Fitting a nanobody to a DUF2249 domain

The site on this DUF2249 domain-containing protein, from an Alphaproteobacteria bacterium, poses a mixed chemical problem. A binder must cover a largely nonpolar helical face, accommodate the glutamates around it, and find partners for the backbone groups of an exposed strand.

Target sequence: MTIEAQISTGEDGRPRINTIGMEPPGPFVAIMGWIEANPDATEVIVSLERDPVYLFPELNEIDWDWDYLNEAPGNIELHLKRLSA

Starting nanobody: QVQLVESGGGLVQAGDSLRVSCAGSGFTFSFYFMGWFRQAPGKEREFVASIYKTGTAFYADSVRGRFTISRDNAESMMYLQMNSLKPEDTAVYYCAAPEIKPGVTVLTVTYDYWGQGTQVTVSS

Predicted structure:
């Protein structure tokens, strides 16, 4: 089994992860995997089909926060941000 | 070097419980995700359950409510508690661990590390 998430840089210079089309736990794996693989990153925009309620406790554990940029069903966008110490 | 070894399979009757275990060695037990997969004769390998390093778990619909995945990072172990077993749960059960392959335009997560499997047989 292989999970592939498309990575891009938006016009605002921010990294973006597209997980639309993935079945659970694919989006969770891709987002948490990206954060682990990019230890210097401080933010990322993620696109998802479903509200990722399982993600939020894990983000809290590693001191990341989130804001919704879009809440439309099938096209949710979150701005994930590392909290400053 | 990563090694995964399953144990605890056997023959049980429908309705019974069984716990299978996965022992890891090398650097694998800090892995973000680990998972259980199964393969019945003549079928493709299918996802059963996965668990993130903090304990967050995901399950296939066919096992939700009956199976529980857990891990003990200090002992380098992952477990699958299988309750209310059915004949259709008969399969070789594999533990697996992924490798994250970050790239510029694609992040890839592939389950590259597999055990040899443990047989679970559920008789009616």
């Amino acid at each position: 089994m292989t999970i592939e998430a498309q990575i891009s840089t938006g016009e605002d210079g921010r990294p973006r992860i597209n997980t639309i089309g993935m079945e659970p736990p694919g989006p969770f794996v891709a987002i948490m995997g990206w954060i682990e693989a990019n230890p210097d990153a401080t933010e990322v925009i993620v696109s998802l089909e479903r509200d990722p309620v399982y993600l939020f406790p894990e983000l809290n554990e590693i001191d990341w926060d989130w804001d919704y940029l879009n809440e439309a069903p099938g096209n949710i966008e979150l701005h994930l941000k590392r909290l400053s110490a | 070097q990563v090694q995964l070894v399953e144990s605890g399979g056997g023959l049980v009757q429908a309705g019974d419980s069984l716990r299978v275990s996965c022992a890891g060695s090398g650097f694998t037990f800090s892995f973000y995700f680990m998972g259980w997969f199964r393969q019945a004769p003549g079928k493709e390998r299918e996802f059963v359950a996965s668990i993130y390093k903090t304990g967050t778990a995901f399950y296939a619909d066919s096992v939700r409510g009956r199976f529980t995945i857990s891990r003990d990072n200090a002992e380098s172990m992952m477990y699958l508690q299988m309750n209310s077993l059915k004949p259709e749960d008969t399969a070789v059960y594999y533990c697996a661990a992924p490798e994250i392959k970050p790239g510029v335009t694609v992040l890839t997560v592939t389950y590259d590390y597999w055990g040899q499997g443990t047989q679970v047989t559920v008789s009616s």

Residues are numbered sequentially along each chain, without an antibody numbering scheme. At the start, the binder's CDR3 pairs with the target's backbone at Met1, Ile3, Ala5 and Ile7. Aromatic binder residues cover target Pro25, Phe28 and Val29, while CDR2 makes polar contacts with target Glu36 and Glu58. All structures here are computed, so every effect on binding is a prediction rather than a measurement.

Trial 1. In the presence of p.Phe58Arg, predicted binding appears diminished. Binder Phe58, in CDR2, lies against target Pro25, Phe28 and Tyr54. The arginine variant cannot be placed reliably, so its contacts are unknown, but a flexible, charged side chain plausibly suits this cluster of rings less well. Phenylalanine stays.

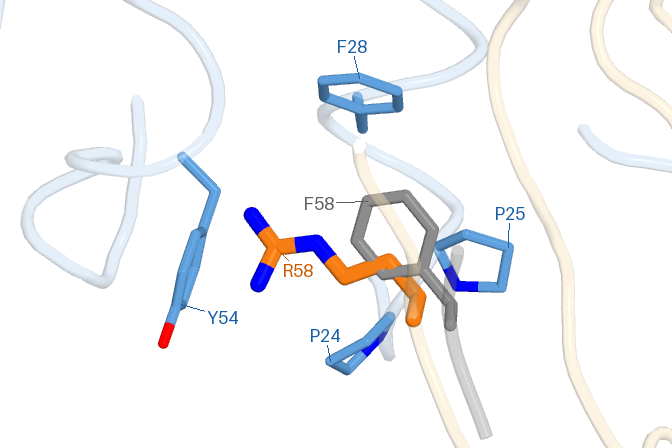
The p.Phe58Arg edit, with the old side chain in gray, the new one in orange, and target Pro24, Pro25, Phe28 and Tyr54 in blue. Dashes in these pictures mark polar contacts in a single prediction; a bond that most other predictions lack is treated as absent in the text.

Trial 2. With p.Ser50Leu under evaluation, the result is a tighter predicted binder than the running best. Serine at this CDR2 position only grazes target Pro25, whereas leucine reaches target Val29. Binder Leu107 also gains contact with target Ala30. The larger nonpolar side chain probably fills spare space, and it is carried forward.

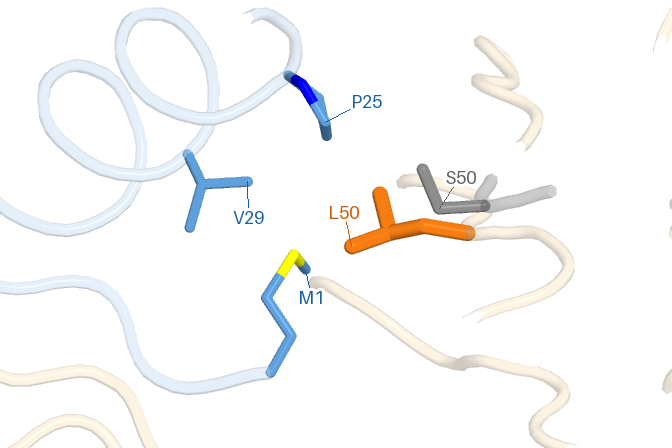
The p.Ser50Leu edit beside target Met1, Pro25 and Val29.

Trial 3. If p.Leu107Ile and p.Tyr111Phe are introduced, the computed verdict is improvement. In CDR3, Ile107 keeps the backbone hydrogen bond to target Ala5 and the packing against Ile7 and Trp34, but trades target Ala30 for Gly33. Either ring at binder position 111 rests on target Met1. Elsewhere, binder Thr108 gains a hydrogen bond to target Glu4, while binder Tyr32 and Phe33 lose contact with target Glu36 and Phe28, respectively. Both edits are kept, though neither can be credited alone.

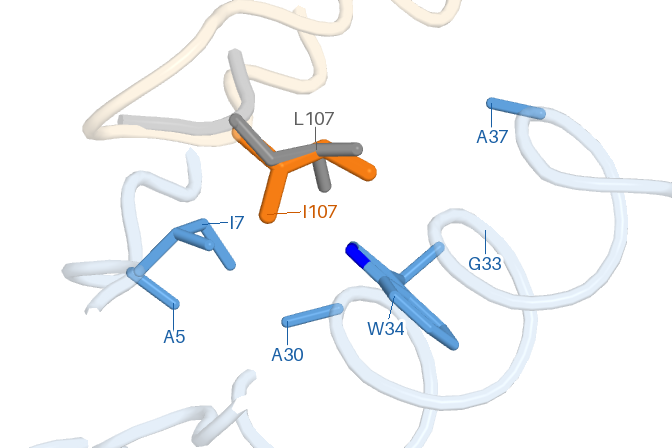
The p.Leu107Ile edit among target Ala5, Ile7, Ala30, Gly33 and Trp34.

Trial 4. Introducing p.Val106Thr and p.Thr108Asn sharply lowers predicted affinity. Thr106 lies against target Glu4 as valine does. Asn108 touches target Thr2 and Glu4 but lacks threonine's hydrogen bond to the glutamate. That loss, or asparagine's weaker preference for strands, may matter in this stretch of CDR3, although the two edits are not separated here. Neither is kept.

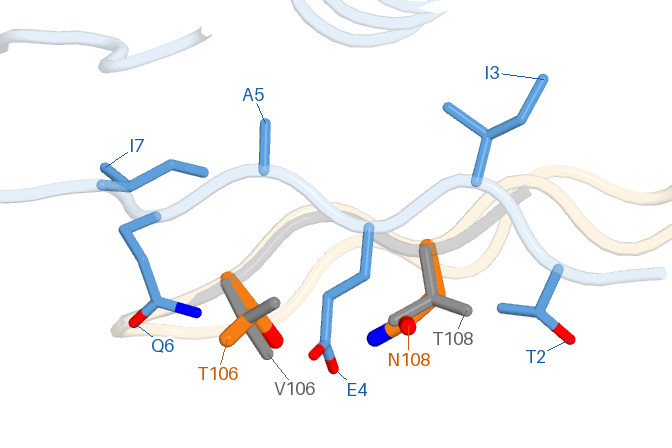
The p.Val106Thr and p.Thr108Asn edits along target Thr2 to Ile7.

Trial 5. In the presence of p.Leu50His and p.Val104Glu, modelled binding appears greatly diminished. Histidine meets target Pro25, as leucine does in the running best, and CDR3 position 104 only skims target Ile7 either way. Binder Phe47 loses target Met1 and Pro25, and binder Tyr52 loses target Met32, while new contacts form with target Glu36, Glu58 and Glu61. Disturbed nonpolar packing may outweigh those gains. Both edits are dropped.

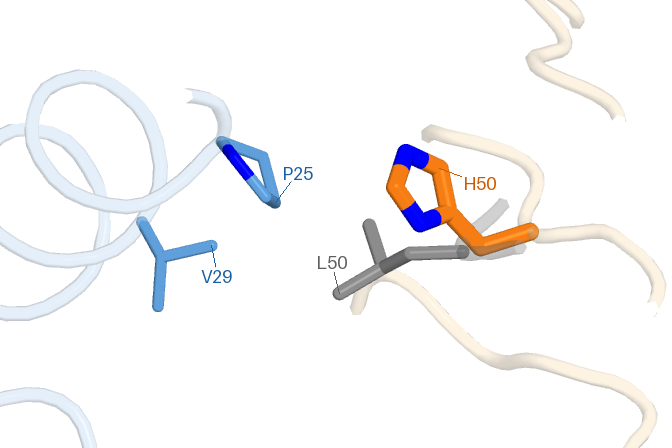
The p.Leu50His edit beside target Pro25 and Val29.

Trial 6. Here p.Tyr52Asn is evaluated, and the result is a far looser predicted binder than the running best. The CDR2 tyrosine spans target Phe28, Met32 and Glu58. Asparagine still touches Phe28 and hydrogen-bonds to Glu58, but no longer reaches Met32. The new bond apparently cannot replace the ring's broad coverage, and tyrosine stays.

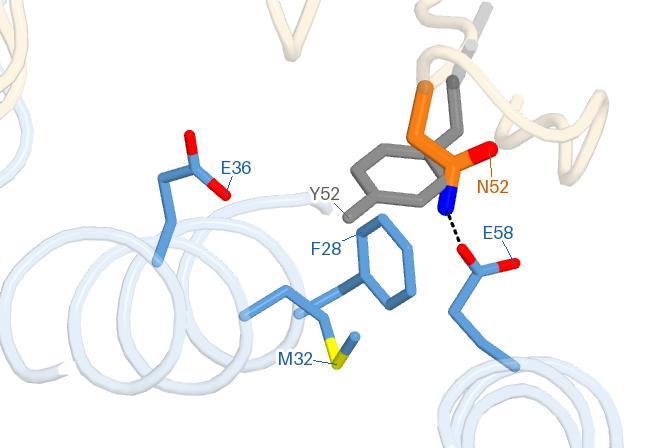
The p.Tyr52Asn edit with target Phe28, Met32, Glu36 and Glu58.

Trial 7. If p.Ile107Trp is introduced, the computed verdict is severe impairment. Binder Ile107 bonds to the backbone of target Ala5 and nestles against target Ile7, Gly33 and Trp34. The tryptophan variant yields no trustworthy arrangement of the complex. Its indole may be too large for a space that accepts leucine and isoleucine, and the edit is dropped.

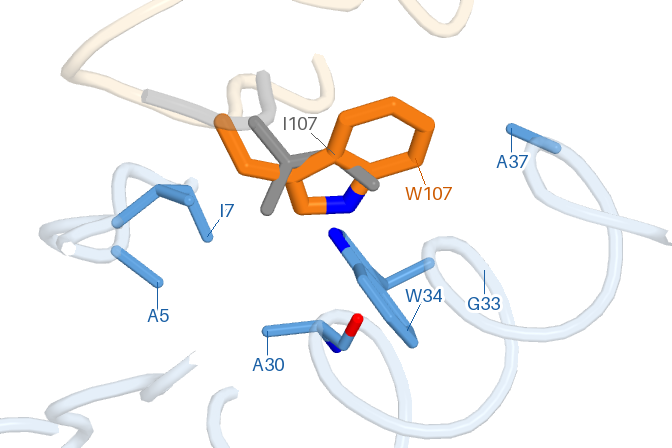
The p.Ile107Trp edit among target Ala5, Ile7, Gly33 and Trp34.

Trial 8. Introducing p.Thr56His greatly lowers predicted affinity. The CDR2 threonine hydrogen-bonds to target Glu58. Histidine does too, and adds packing against target Pro57 and Glu58. These contacts do not explain the loss, a reminder that touching more of the target need not help. Threonine stays.

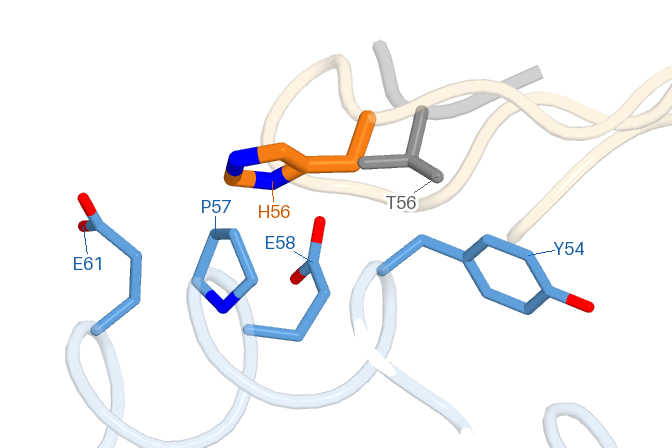
The p.Thr56His edit near target Tyr54, Pro57, Glu58 and Glu61.

Trial 9. In the presence of p.Tyr32Asn and p.Val104Pro, predicted binding appears enhanced. In CDR1, Tyr32 has no consistent partner, whereas Asn32 touches and hydrogen-bonds to target Glu36. Pro104, like valine, only brushes target Ile7, though it might stiffen CDR3. Among other shifts, binder Phe33 and Leu50 regain target Phe28 and Val29, respectively, and binder Ile107 trades packing on target Gly33 for Ala5. Either edit could be responsible, and both are carried forward.

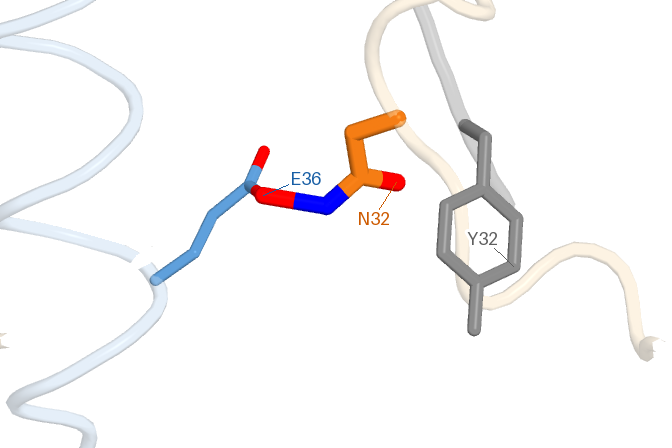
The p.Tyr32Asn edit beside target Glu36.

Trial 10. The edit under evaluation is p.Pro98Ala, and the resulting nanobody is predicted to bind more tightly than the running best. Neither residue at this CDR3 position makes lasting contact with the target, but binder Ile107 recovers target Gly33. The effect is presumably indirect, with the loop perhaps settling better without proline's backbone constraint. Alanine is kept.

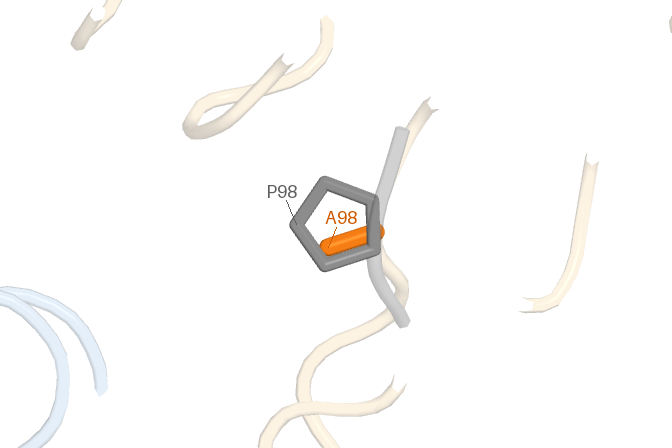
The p.Pro98Ala edit, with no target residue near enough to be drawn.

Trial 11. If p.Asn32Gly and p.Phe111Tyr are introduced, the computed verdict is impairment. Glycine gives up most of asparagine's contact with target Glu36. Tyr111 still rests on target Met1 but lacks the backbone hydrogen bond that Phe111 makes there, and binder Phe47 loses target Pro25. Any of these losses could contribute, and neither edit is kept.

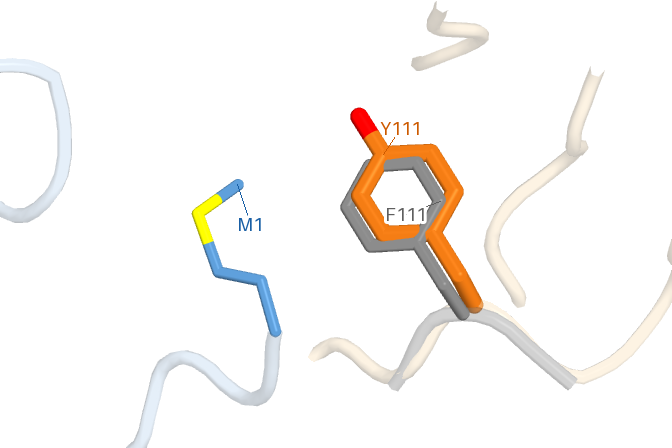
The p.Phe111Tyr edit beside target Met1.

Trial 12. Introducing p.Leu50His alone sharply lowers predicted affinity. Leucine now contacts target Pro25 and Val29, while histidine retains only Pro25. Binder Phe47 also loses target Met1, and binder Thr56 loses target Tyr54. Together with the earlier serine comparison, this suggests that the patch needs both reach and nonpolar character. Leucine stays.

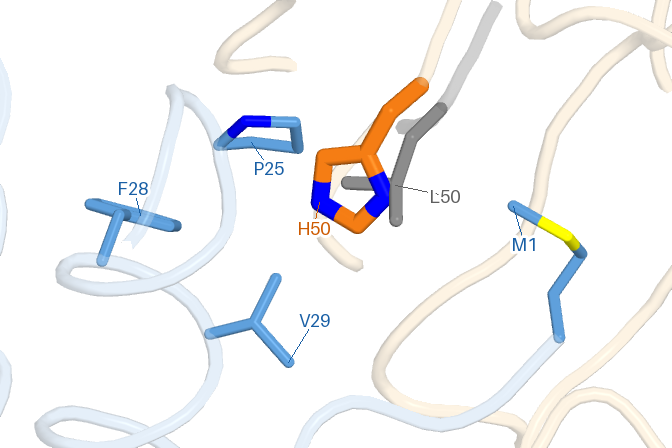
The p.Leu50His edit with target Met1, Pro25, Phe28 and Val29.

Trial 13. In the presence of p.Ile100Thr, modelled binding appears diminished. Both side chains at this CDR3 position lie on target Gly33, but with threonine, binder Ile107 loses its own contact there. Glycine leaves a bare patch on a helix, which the larger, nonpolar isoleucine probably covers better. The edit is dropped.

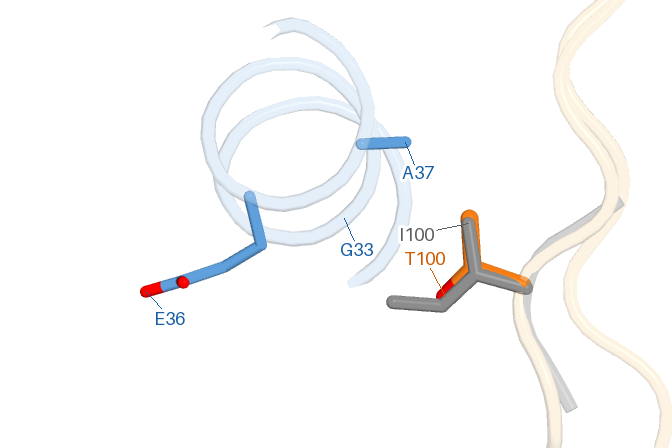
The p.Ile100Thr edit near target Gly33, Glu36 and Ala37.

Trial 14. With p.Ile100His and p.Thr105Gln under evaluation, the result is a much looser predicted binder than the running best. Binder position 100 still meets target Gly33, and position 105 keeps its backbone hydrogen bond to target Ile7, so the contacts offer no explanation. A penalty for polarity at 100 would fit the threonine result, but glutamine may also contribute. Neither edit is kept.

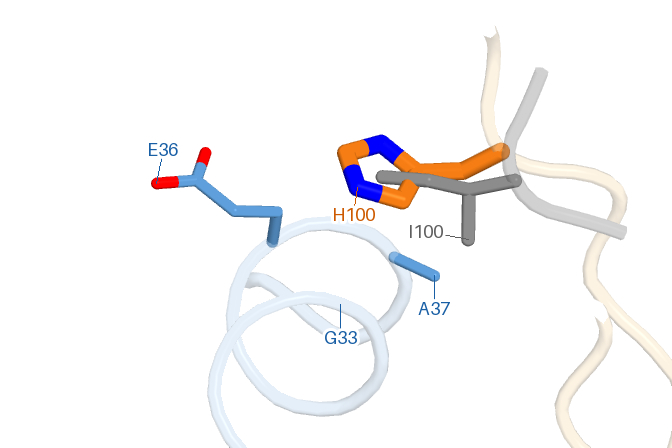
The p.Ile100His edit near target Gly33, Glu36 and Ala37.

Trial 15. If p.Leu50Ser and p.Val109Ile are introduced, the computed verdict is severe impairment. Serine loses target Val29 and scarcely reaches Pro25, and binder Phe47 loses target Met1. In CDR3, Ile109 keeps valine's backbone bond to target Ile3 and its contact with Val29, adding packing against Ile3 and Ala30. Trial 2 suggests that removing leucine is costly, though crowding by isoleucine cannot be excluded. Both edits are dropped.

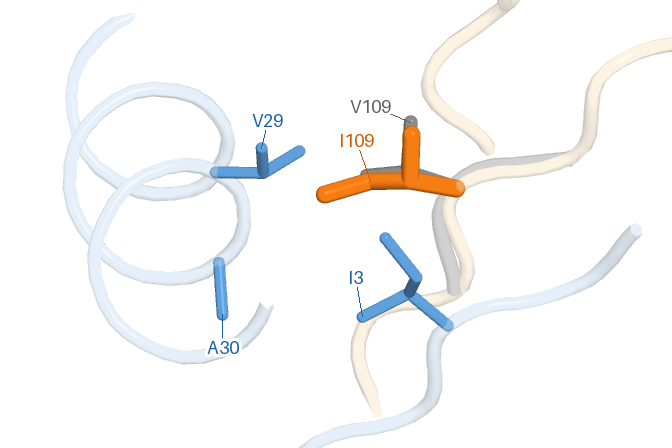
The p.Val109Ile edit among target Ile3, Val29 and Ala30.

Trial 16. Introducing p.Val106Asn keeps predicted affinity about the same. Asparagine preserves valine's contact with target Glu4 and adds a hydrogen bond to it, while binder Thr56 and Ile107 lose packing against target Tyr54 and Ala5, respectively. These changes may cancel, or the new bond may merely replace one to water. The running best keeps valine.

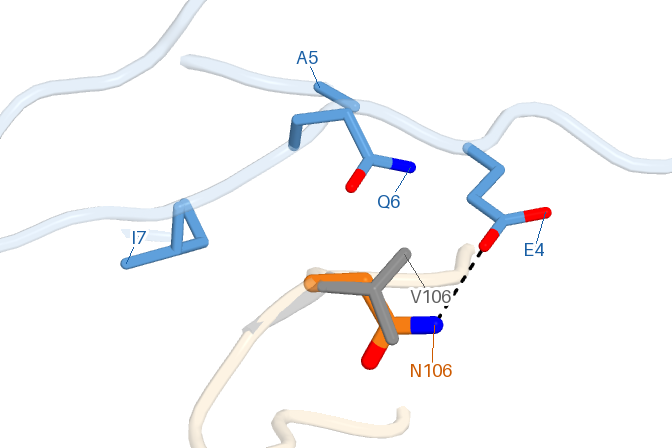
The p.Val106Asn edit along target Glu4, Ala5, Gln6 and Ile7.

The best design overall comes from trial 10 and is predicted to bind far better than the start, with a confidently modelled interface. It carries p.Tyr32Asn, p.Ser50Leu, p.Pro98Ala, p.Val104Pro, p.Leu107Ile and p.Tyr111Phe.

Final nanobody: QVQLVESGGGLVQAGDSLRVSCAGSGFTFSFNFMGWFRQAPGKEREFVALIYKTGTAFYADSVRGRFTISRDNAESMMYLQMNSLKPEDTAVYYCAAAEIKPGPTVITVTFDYWGQGTQVTVSS

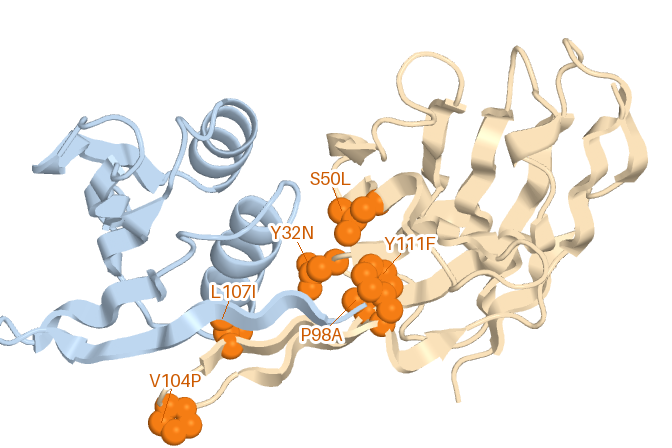
The whole final complex, with the target in pale blue, the binder in pale orange, and side chains that differ from the start as orange spheres.

For this target, the predictions favor broad nonpolar coverage of Pro25, Phe28, Val29 and Gly33. The binder supplies it with aromatic rings at 52 and 58, leucine at 50 and isoleucine at 100, supported by Phe33 and Phe47. Around that patch, binder Asn32 and the salt-bridging Lys53 meet target Glu36, while binder Thr54 and Thr56 hydrogen-bond to target Glu58.

The predictions also favor a CDR3 that pairs with the target's strand through the backbone of binder positions 105, 107, 109 and 111, with a medium-sized aliphatic side chain at 107 and alanine rather than proline at 98. Binder Asn32, Pro104, Ile107 and Phe111 enter only through paired edits, so their individual benefits are less certain, and position 106 accepts either valine or asparagine. The models argue against polar replacements at 50 and 100, asparagine at 52, histidine at 56, arginine at 58 and tryptophan at 107.